# Substitutions in an antibody Fv against an HTH LytTR-type domain-containing protein

Target, an HTH LytTR-type domain-containing protein: QQAPLVTEPAFAYFKTDKRLEQVLFADIEYVEALGDYLRIFLPDRNIVTHLTVKKLLEILPNGLFVRVHRSHIVQLRHIRSMEGNMLRLSSGKELLIGPNYRDEVRNLMKQRLANP

Starting Fv, with each chain (heavy H:, light L:) numbered sequentially: VH: EVQLVESGGDLVKPGGSLKLSCAASRFEFELYLMSWVRQTPDKRLEWVATIVLYGSRIYYPDSVKGRFTISRDNAKNTLYLQMSSLRSEDTAMYYCARHWDYVMAYWGQGTSVTVSS VL: DVVMTQTPLSLPVSLGDQASISCRSSQSLVDSNGTAYLHWYLQKPGQSPKVLMYKATNRFSGVSDRFSGSGSGTDFTLKISRVEAEDLGVYFCSQFQQGRSTFGAGTKLELK

A model of the two together, with the target as the first chain:
């Protein structure tokens, strides 16, 4: 969407070991859980923050992000392909969709199918 | 496959200005980090600018900061480099590059800039 | 500023030789996840640079398995098991972190 000049910013501040980091949600490719921490993957850097997957999902805009694994959240537009249960992201990252997340992932992608 | 085509390179005098363009096609331009990299006559590579997907973060080395401005028009799939206060050491082949997984994976053919009296 | 130092700057070889190129950085390129943000590019005569290896050890799509990368921290190596004519050119190492990149001076791989 090219006209968000007057829209509310879709961002949050995340605490890191050095500072608060502003992250626009549109910049996030995917998120990986590592113990008690999340690693948020941006095109130019990674952010490591103390937060749960569940809490981050509450912050993220509905319909734009999907949990694909107990430990992974992905921005839907960055899913470049799906073959079986394997997703390939813009960065080249490959993720196997966890068993409990397959229906939700497939339903969200189905909403964007050109040939349903 | 990814296609990047630079243009706008020219011969200019010191102190002059020039705007380079990079036309991108065959991929969703707005999903990718973009950079300009130059190759000087001695064949050394020097990164000169990076712009994030929507322009929220922009990076320059000290050698060009304040003189060069990177921008992008995602609707036109075009990356730009506005250069001002040009110096002889800015003489180089300027490449547009698309990142993938933190590496500059795709480069254009380059456009030549010569700064000479 | 992360300084990238390549050795040698010129590497004369015969076809079929094994070749080894070193790259040293002024500070660690490895993040807390163990990922090394060290990349290798090859520029053949008359062409723009092309990515060869990324994140130290990964071959980019279409790159021959004769190429291998290794190293961690500040010391990295690119090896070519059997040099072929299409491998000739200038090899650059590079780092990319926090939106910023720096390149080594290049290693020219050329026939004796």
């Amino acid at each position: 969407q090219q006209a968000p000049l007057v829209t509310e910013p879709a961002f949050a501040y995340f605490k890191t070991d050095k500072r608060l980091e502003q992250v626009l949600f549109a910049d996030i490719e995917y998120v990986e859980a590592l113990g008690d921490y999340l690693r948020i993957f941006l095109p130019d850097r990674n952010i490591v923050t103390h937060l749960t997957v569940k809490k981050l999902l509450e912050i993220l805009p509905n319909g734009l992000f999907v949990r694909v694994h107990r430990s992974h959240i992905v921005q839907l537009r960055h899913i470049r392909s799906m073959e079986g249960n394997m997703l390939r992201l813009s960065s080249g990252k490959e993720l196997l969709i966890g068993p409990n997340y397959r229906d939700e992932v497939r339903n969200l992608m189905k909403q964007r199918l050109a040939n349903p | 496959e990814v296609q990047l085509v630079e243009s706008g390179g020219d011969l200019v005098k010191p102190g002059g200005s020039l705007k380079l363009s990079c036309a991108a096609s065959r991929f969703e331009f707005e999903l990718y980090l973009m950079s300009w990299v130059r190759q000087t006559p001695d064949k050394r590579l020097e990164w000169v600018a990076t712009i994030v997907l929507y322009g929220s973060r922009i990076y320059y080395p000290d050698s060009v900061k304040g003189r060069f401005t990177i921008s992008r028009d995602n609707a036109k799939n075009t990356l730009y480099l506005q250069m001002s206060s040009l110096r002889s050491e800015d003489t180089a082949m300027y490449y547009c590059a698309r990142h993938w997984d933190y590496v500059m994976a795709y480069w254009g053919q380059g456009t030549s800039v010569t700064v000479s009296s | 500023d992360v300084v990238m130092t390549q050795t040698p700057l010129s590497l004369p070889v015969s076809l079929g030789d094994q070749a080894s190129i070193s790259c040293r950085s002024s500070q660690s390129l490895v993040d807390s996840n163990g990922t090394a943000y060290l990349h290798w590019y090859l520029q053949k005569p008359g062409q723009s640079p092309k990515v060869l290896m990324y994140k130290a050890t990964n071959r980019f799509s279409g790159v021959s398995d004769r190429f291998s990368g290794s190293g961690s921290g500040t010391d990295f190596t690119l090896k070519i098991s059997r040099v072929e004519a299409e491998d000739l050119g200038v090899y650059f190492c590079s780092q990319f972190q926090q939106g910023r990149s720096t390149f080594g001076a290049g290693t020219k791989l050329e026939l004796k």

All structures and effects on binding here are computed, not measured.

## Trial 1: H:W100->T

Swap in H:W100->T and the binder ends up with higher predicted affinity. The CDR-H3 tryptophan hydrogen-bonds to the backbone of the target's S90 and S91 and packs against S91 and G92. Threonine keeps only the S91 packing. Meanwhile H:D101 leaves S91, and H:V52 reaches target P43. The lost hydrogen bonds are evidently dispensable, and a small side chain may fit this loop more easily. This variant becomes the parent, the best design so far.

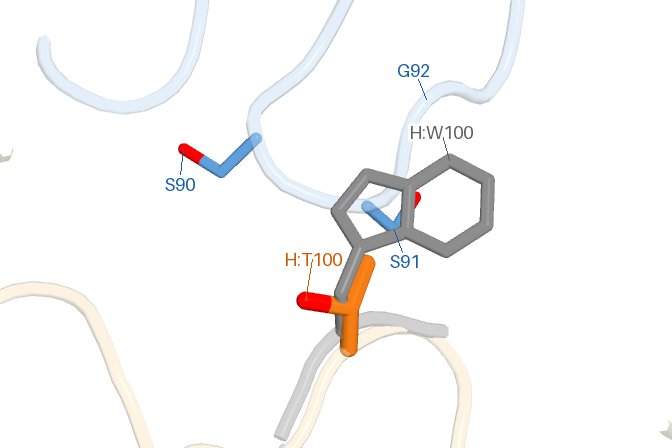
H:W100->T beside target S90, S91 and G92, with the old side chain gray, the new one orange and the target blue. These views use one predicted model apiece and draw its polar contacts as dashes; the description keeps to bonds found in a majority of the models.

## Trial 2: L:Y37->N

The L:Y37->N variant's affinity probably sinks far below the parent's. The CDR-L1 tyrosine hydrogen-bonds to target N46, whereas asparagine makes no stable contact. Both can form hydrogen bonds, so the likely problem is reach. H:D101 returns to S91 without making up the loss, and the tyrosine stays.

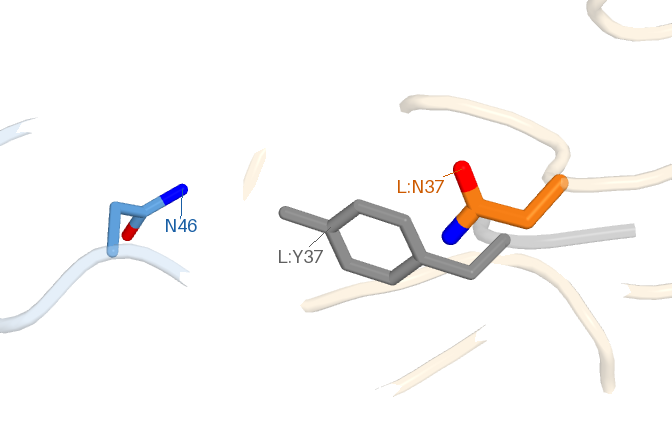
L:Y37->N beside target N46.

## Trial 3: L:N33->S + L:G99->M

With L:N33->S + L:G99->M, the binder is expected to bind much less tightly. In the parent, L:N33 lies against target R39, and L:G99 in CDR-L3 makes a backbone-to-backbone hydrogen bond with D44. The variant cannot be placed reliably, so its contacts are unknown. Methionine might crowd the close approach that glycine allows, but either substitution could be responsible. Neither is kept.

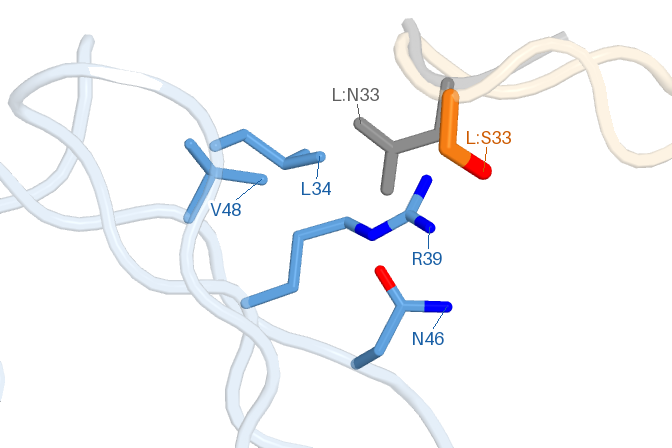
L:N33->S near target L34, R39, N46 and V48, with the variant overlaid on the parent's pose.

## Trial 4: H:V52->Q + H:Y102->I

Swap in H:V52->Q + H:Y102->I and the predicted result is a far weaker binder, with no dependable pose. In the parent, H:V52 in CDR-H2 packs against target P43 and D44. H:Y102 in CDR-H3 covers P43, D44 and R45 and hydrogen-bonds to the backbone of L42 and R45. Isoleucine has neither the ring nor the hydroxyl, and glutamine brings a polar group to the same loop. Their effects cannot be separated, and both are dropped.

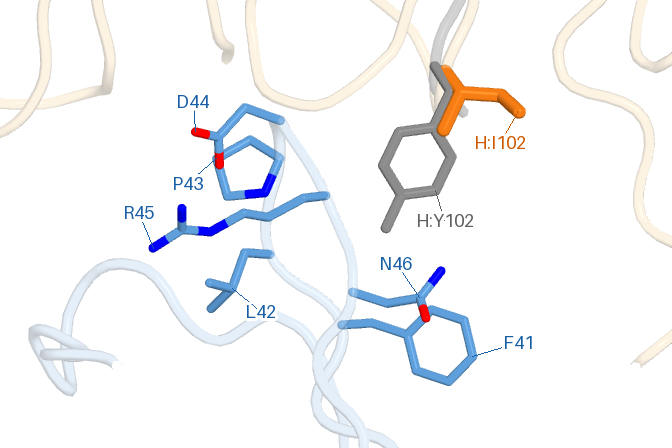
H:Y102->I near target F41 through N46, with the variant overlaid on the parent's pose.

## Trial 5: H:L31->Y + L:F96->I

The H:L31->Y + L:F96->I variant's affinity probably falls well below the parent's. H:L31 in CDR-H1 normally rests on target R77 and H78, and L:F96 in CDR-L3 rests on D44. One site gains a ring and the other loses one, which could spoil the fit at either. The variant's pose is too uncertain to tell, and the parent stands.

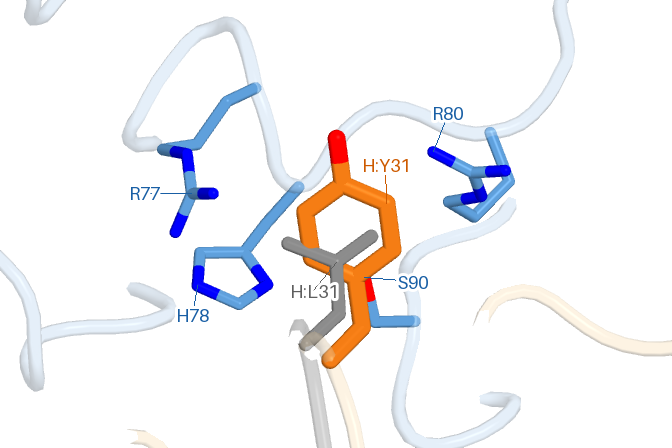
H:L31->Y near target R77, H78, R80 and S90.

## Trial 6: H:E30->D + L:N33->F

With H:E30->D + L:N33->F, the binder is expected to bind more tightly. The shorter acid in CDR-H1 preserves the salt bridge to target R77. In CDR-L1, asparagine touches only R39, while phenylalanine spreads over L34, R39 and V48. H:D101 also regains S91. Covering two hydrophobic side chains with a ring is a plausible gain, although this trial cannot divide the credit. Both substitutions enter the parent.

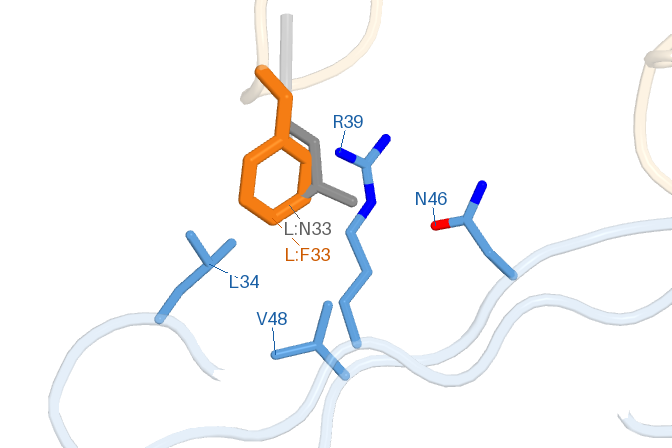
L:N33->F near target L34, R39, N46 and V48.

## Trial 7: L:F96->M

Swap in L:F96->M and the modelled binder ends up weaker. Phenylalanine packs against target D44, but methionine finds no lasting contact. H:V52 also loses P43, and L:Y37 loses its hydrogen bond to N46. The rigid ring may therefore help position both chains around this loop. Phenylalanine is retained.

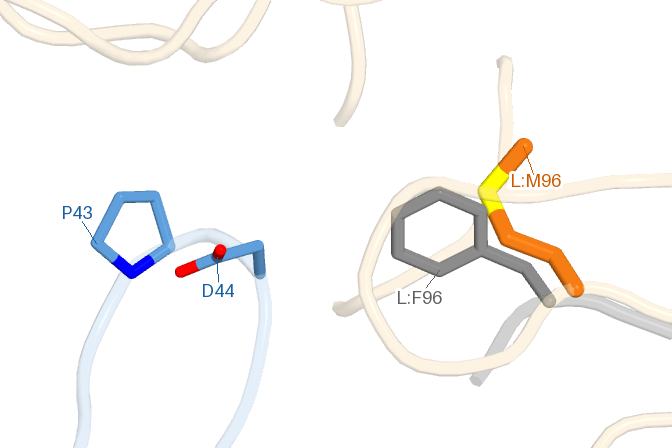
L:F96->M beside target P43 and D44.

## Trial 8: H:V52->M

The H:V52->M variant's affinity probably stays level with the parent's. Methionine keeps valine's packing on target P43 and D44 and extends to D27. There seems to be room for a longer nonpolar side chain, but touching a charged carboxylate may offer it little. The parent keeps valine.

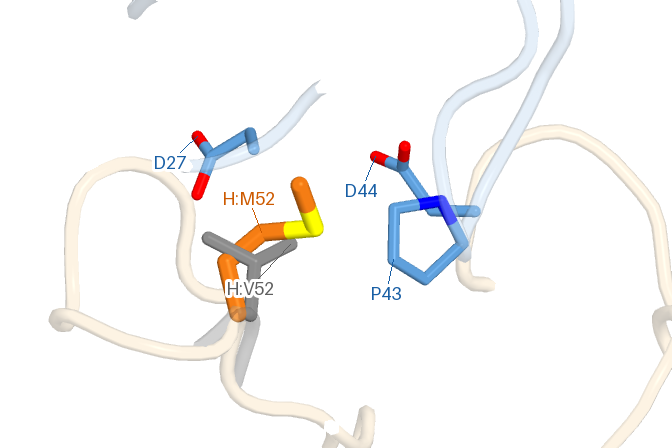
H:V52->M beside target D27, P43 and D44.

## Trial 9: H:Y59->R

With H:Y59->R, the binder is expected to bind about as tightly as the parent. The CDR-H2 tyrosine packs against target D44 and hydrogen-bonds to it. Arginine might seem a natural partner for that acid, yet it settles on no target residue. H:V52 loses D44 too, while L:G99 adds a backbone hydrogen bond to it that may compensate. The substitution is not adopted.

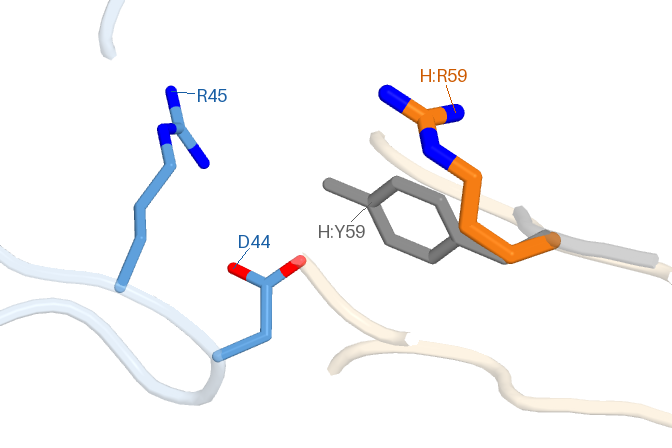
H:Y59->R near target D44 and R45.

## Trial 10: H:L31->N + H:D101->S

Swap in H:L31->N + H:D101->S and predicted binding ends up much weaker. Leucine in this parent packs against target R77, H78 and R80. Asparagine keeps H78 and hydrogen-bonds to R77, but gives up R80. In CDR-H3, serine only grazes S91, where aspartate packs.

Elsewhere, H:D30 gains a backbone hydrogen bond with R77, H:Y54 packs on R77 and H:S56 on L24, while H:V52 loses P43. These added contacts do not rescue the variant. Lost nonpolar coverage or the missing charge could explain the result, and both substitutions are discarded.

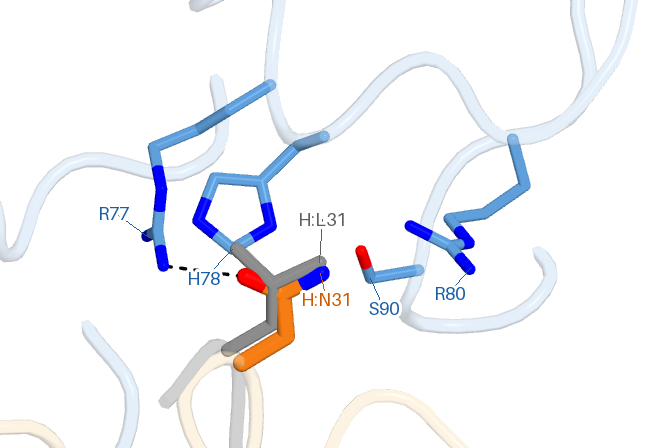
H:L31->N near target R77, H78, R80 and S90.

## Trial 11: H:Y54->D + H:Y59->E

The H:Y54->D + H:Y59->E variant's affinity probably drops far below the parent's, and its placement is unreliable. In the parent's CDR-H2, H:Y54 packs on target A26 and hydrogen-bonds to R77, while H:Y59 engages D44. The pair removes two rings and adds two negative charges near the acidic D27 and D44. Since position 59 tolerates arginine, repulsion or the loss of H:Y54 seems likelier than a need for H:Y59 itself. Both tyrosines stay.

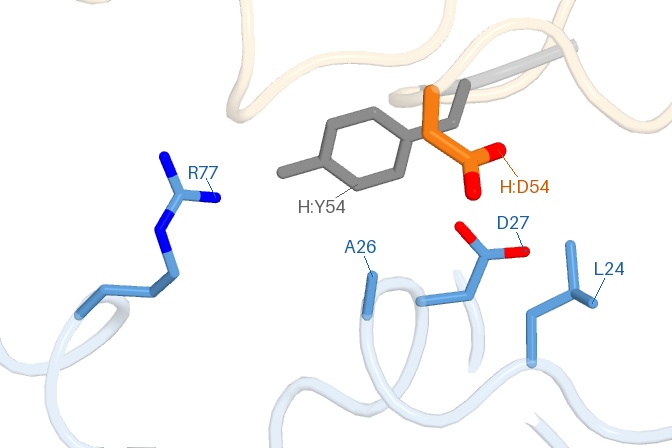
H:Y54->D near target L24, A26, D27 and R77.

## Trial 12: H:E28->P + H:V52->M

With H:E28->P + H:V52->M, the binder is expected to bind more tightly. Glutamate in this parent's CDR-H1 forms a salt bridge with target R77, whereas proline packs against R80. Methionine again adds D27 to the P43 and D44 contacts. H:Y32 gains a hydrogen bond to the S90 backbone, and H:D101 leaves S91.

Methionine alone makes little predicted difference in the same parent, which points to proline, alone or in combination. Its ring restricts the backbone and may hold CDR-H1 in a suitable shape. Both substitutions are carried forward.

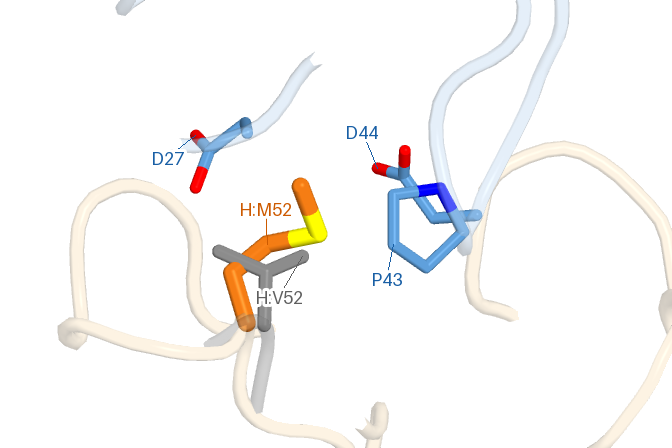
H:V52->M beside target D27, P43 and D44.

## Trial 13: H:Y32->R + L:G99->N

Swap in H:Y32->R + L:G99->N and the binder is predicted to end up far weaker, without a trustworthy pose. The parent's H:Y32 packs on target S90 and bonds to its backbone, and L:G99 bonds to the D44 backbone. Arginine could be repelled by nearby R80, or asparagine could crowd the glycine site. This second setback involving L:G99 is suggestive, but both involve another substitution. The parent is unchanged.

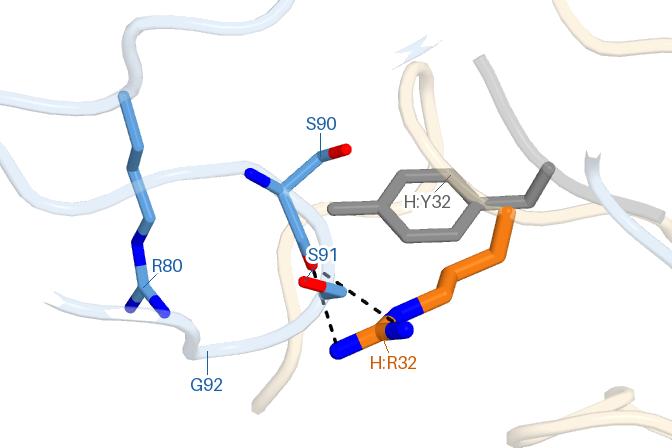
H:Y32->R near target R80, S90, S91 and G92.

## Trial 14: H:P28->T

The H:P28->T variant's affinity probably sinks far below the parent's. Proline's packing on target R80 disappears, and threonine makes no consistent contact. The binder also shifts, and L:Q98 in CDR-L3 loses its packing on R45. Such a distant effect supports the idea that proline helps set the pose, and it is kept.

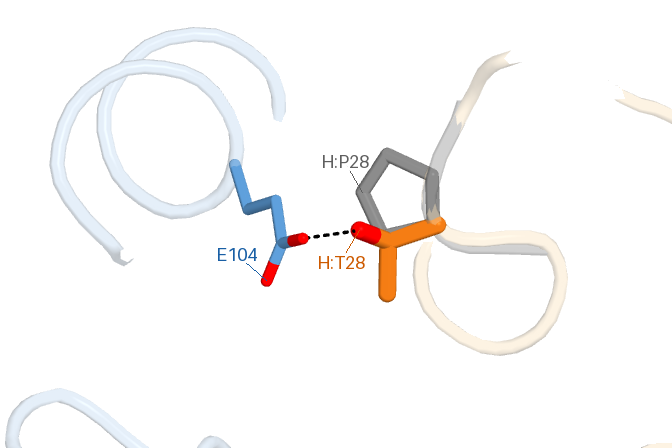
H:P28->T with target E104, showing the parent overlaid on the new pose.

## Trial 15: H:D30->E

With H:D30->E, the binder is expected to bind less tightly. Aspartate forms a salt bridge with target R77, but the restored glutamate holds no steady contact. Glutamate does make that bridge in the starting design, so the preference seems to depend on the surroundings, perhaps the loop shape around H:P28. Aspartate remains.

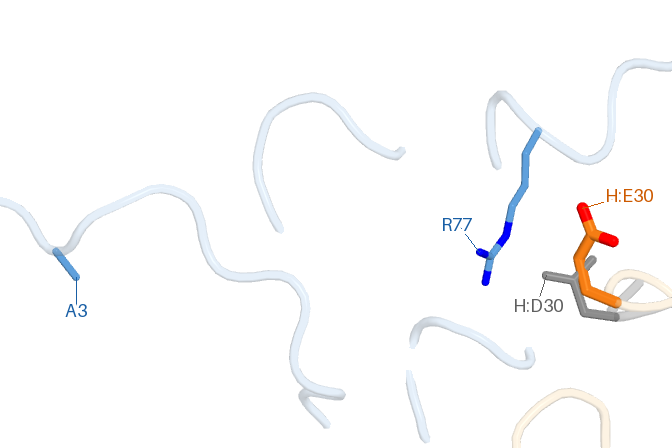
H:D30->E with target A3 and R77.

## Trial 16: H:L31->F + L:Y37->E

Swap in H:L31->F + L:Y37->E and the modelled binder ends up much weaker, with its position unresolved. The pair replaces the leucine lying on target R77, H78 and R80 and the tyrosine bonded to N46. Replacing L:Y37 alone is already costly in trial 2, so this result does not establish that a ring is unwelcome at H:31. Neither substitution is kept.

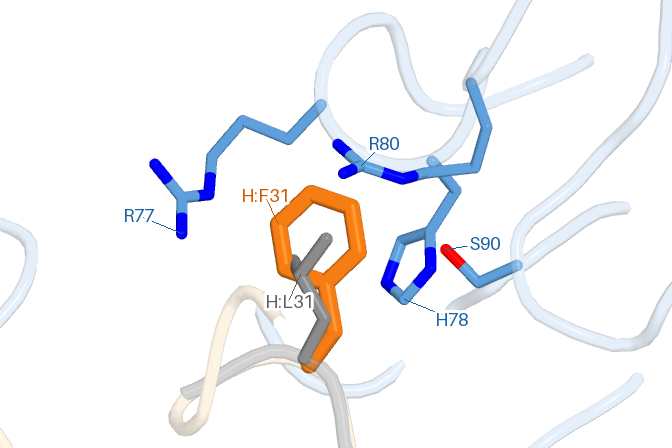
H:L31->F near target R77, H78, R80 and S90, with the variant overlaid on the parent's pose.

## The final design

The best design overall comes from trial 12 and carries H:E28->P + H:E30->D + H:V52->M + H:W100->T + L:N33->F. It has a confidently modelled interface and is predicted to bind far more tightly than the starting Fv.

Final sequences: VH: EVQLVESGGDLVKPGGSLKLSCAASRFPFDLYLMSWVRQTPDKRLEWVATIMLYGSRIYYPDSVKGRFTISRDNAKNTLYLQMSSLRSEDTAMYYCARHTDYVMAYWGQGTSVTVSS VL: DVVMTQTPLSLPVSLGDQASISCRSSQSLVDSFGTAYLHWYLQKPGQSPKVLMYKATNRFSGVSDRFSGSGSGTDFTLKISRVEAEDLGVYFCSQFQQGRSTFGAGTKLELK

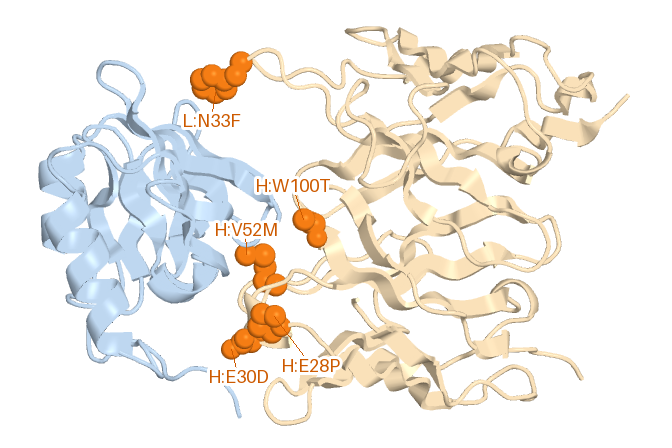
The final complex, with the target pale blue, the binder pale orange and side chains that differ from the start as orange spheres.

## What this target wants from a binder

The predictions favor enclosing the target's P43 to N46 segment with both chains. Single substitutions support the ring of L:F96 against D44 and the long hydrogen-bonding side chain of L:Y37 at N46. H:Y102 covers the segment, H:R57 forms a salt bridge with D44, and L:Q98 and L:G99 bond to its backbone, although none of these is tested alone. H:52 accepts valine or methionine, and H:59 tyrosine or arginine.

Around target R77, H78 and R80, the favored arrangement is proline at H:28, a short acid at H:30 and, less certainly, leucine at H:31. At S91, threonine at H:100 is preferred to tryptophan. The patch of L34, R39 and V48 appears to suit an aromatic ring at L:33, with L:D31 pairing with R39.

The predictions argue against shortening L:Y37 or replacing H:P28, H:D30 or L:F96. Evidence from paired substitutions also suggests caution with any side chain at L:99, with losing H:Y102, and with added acids in CDR-H2 near target D27 and D44.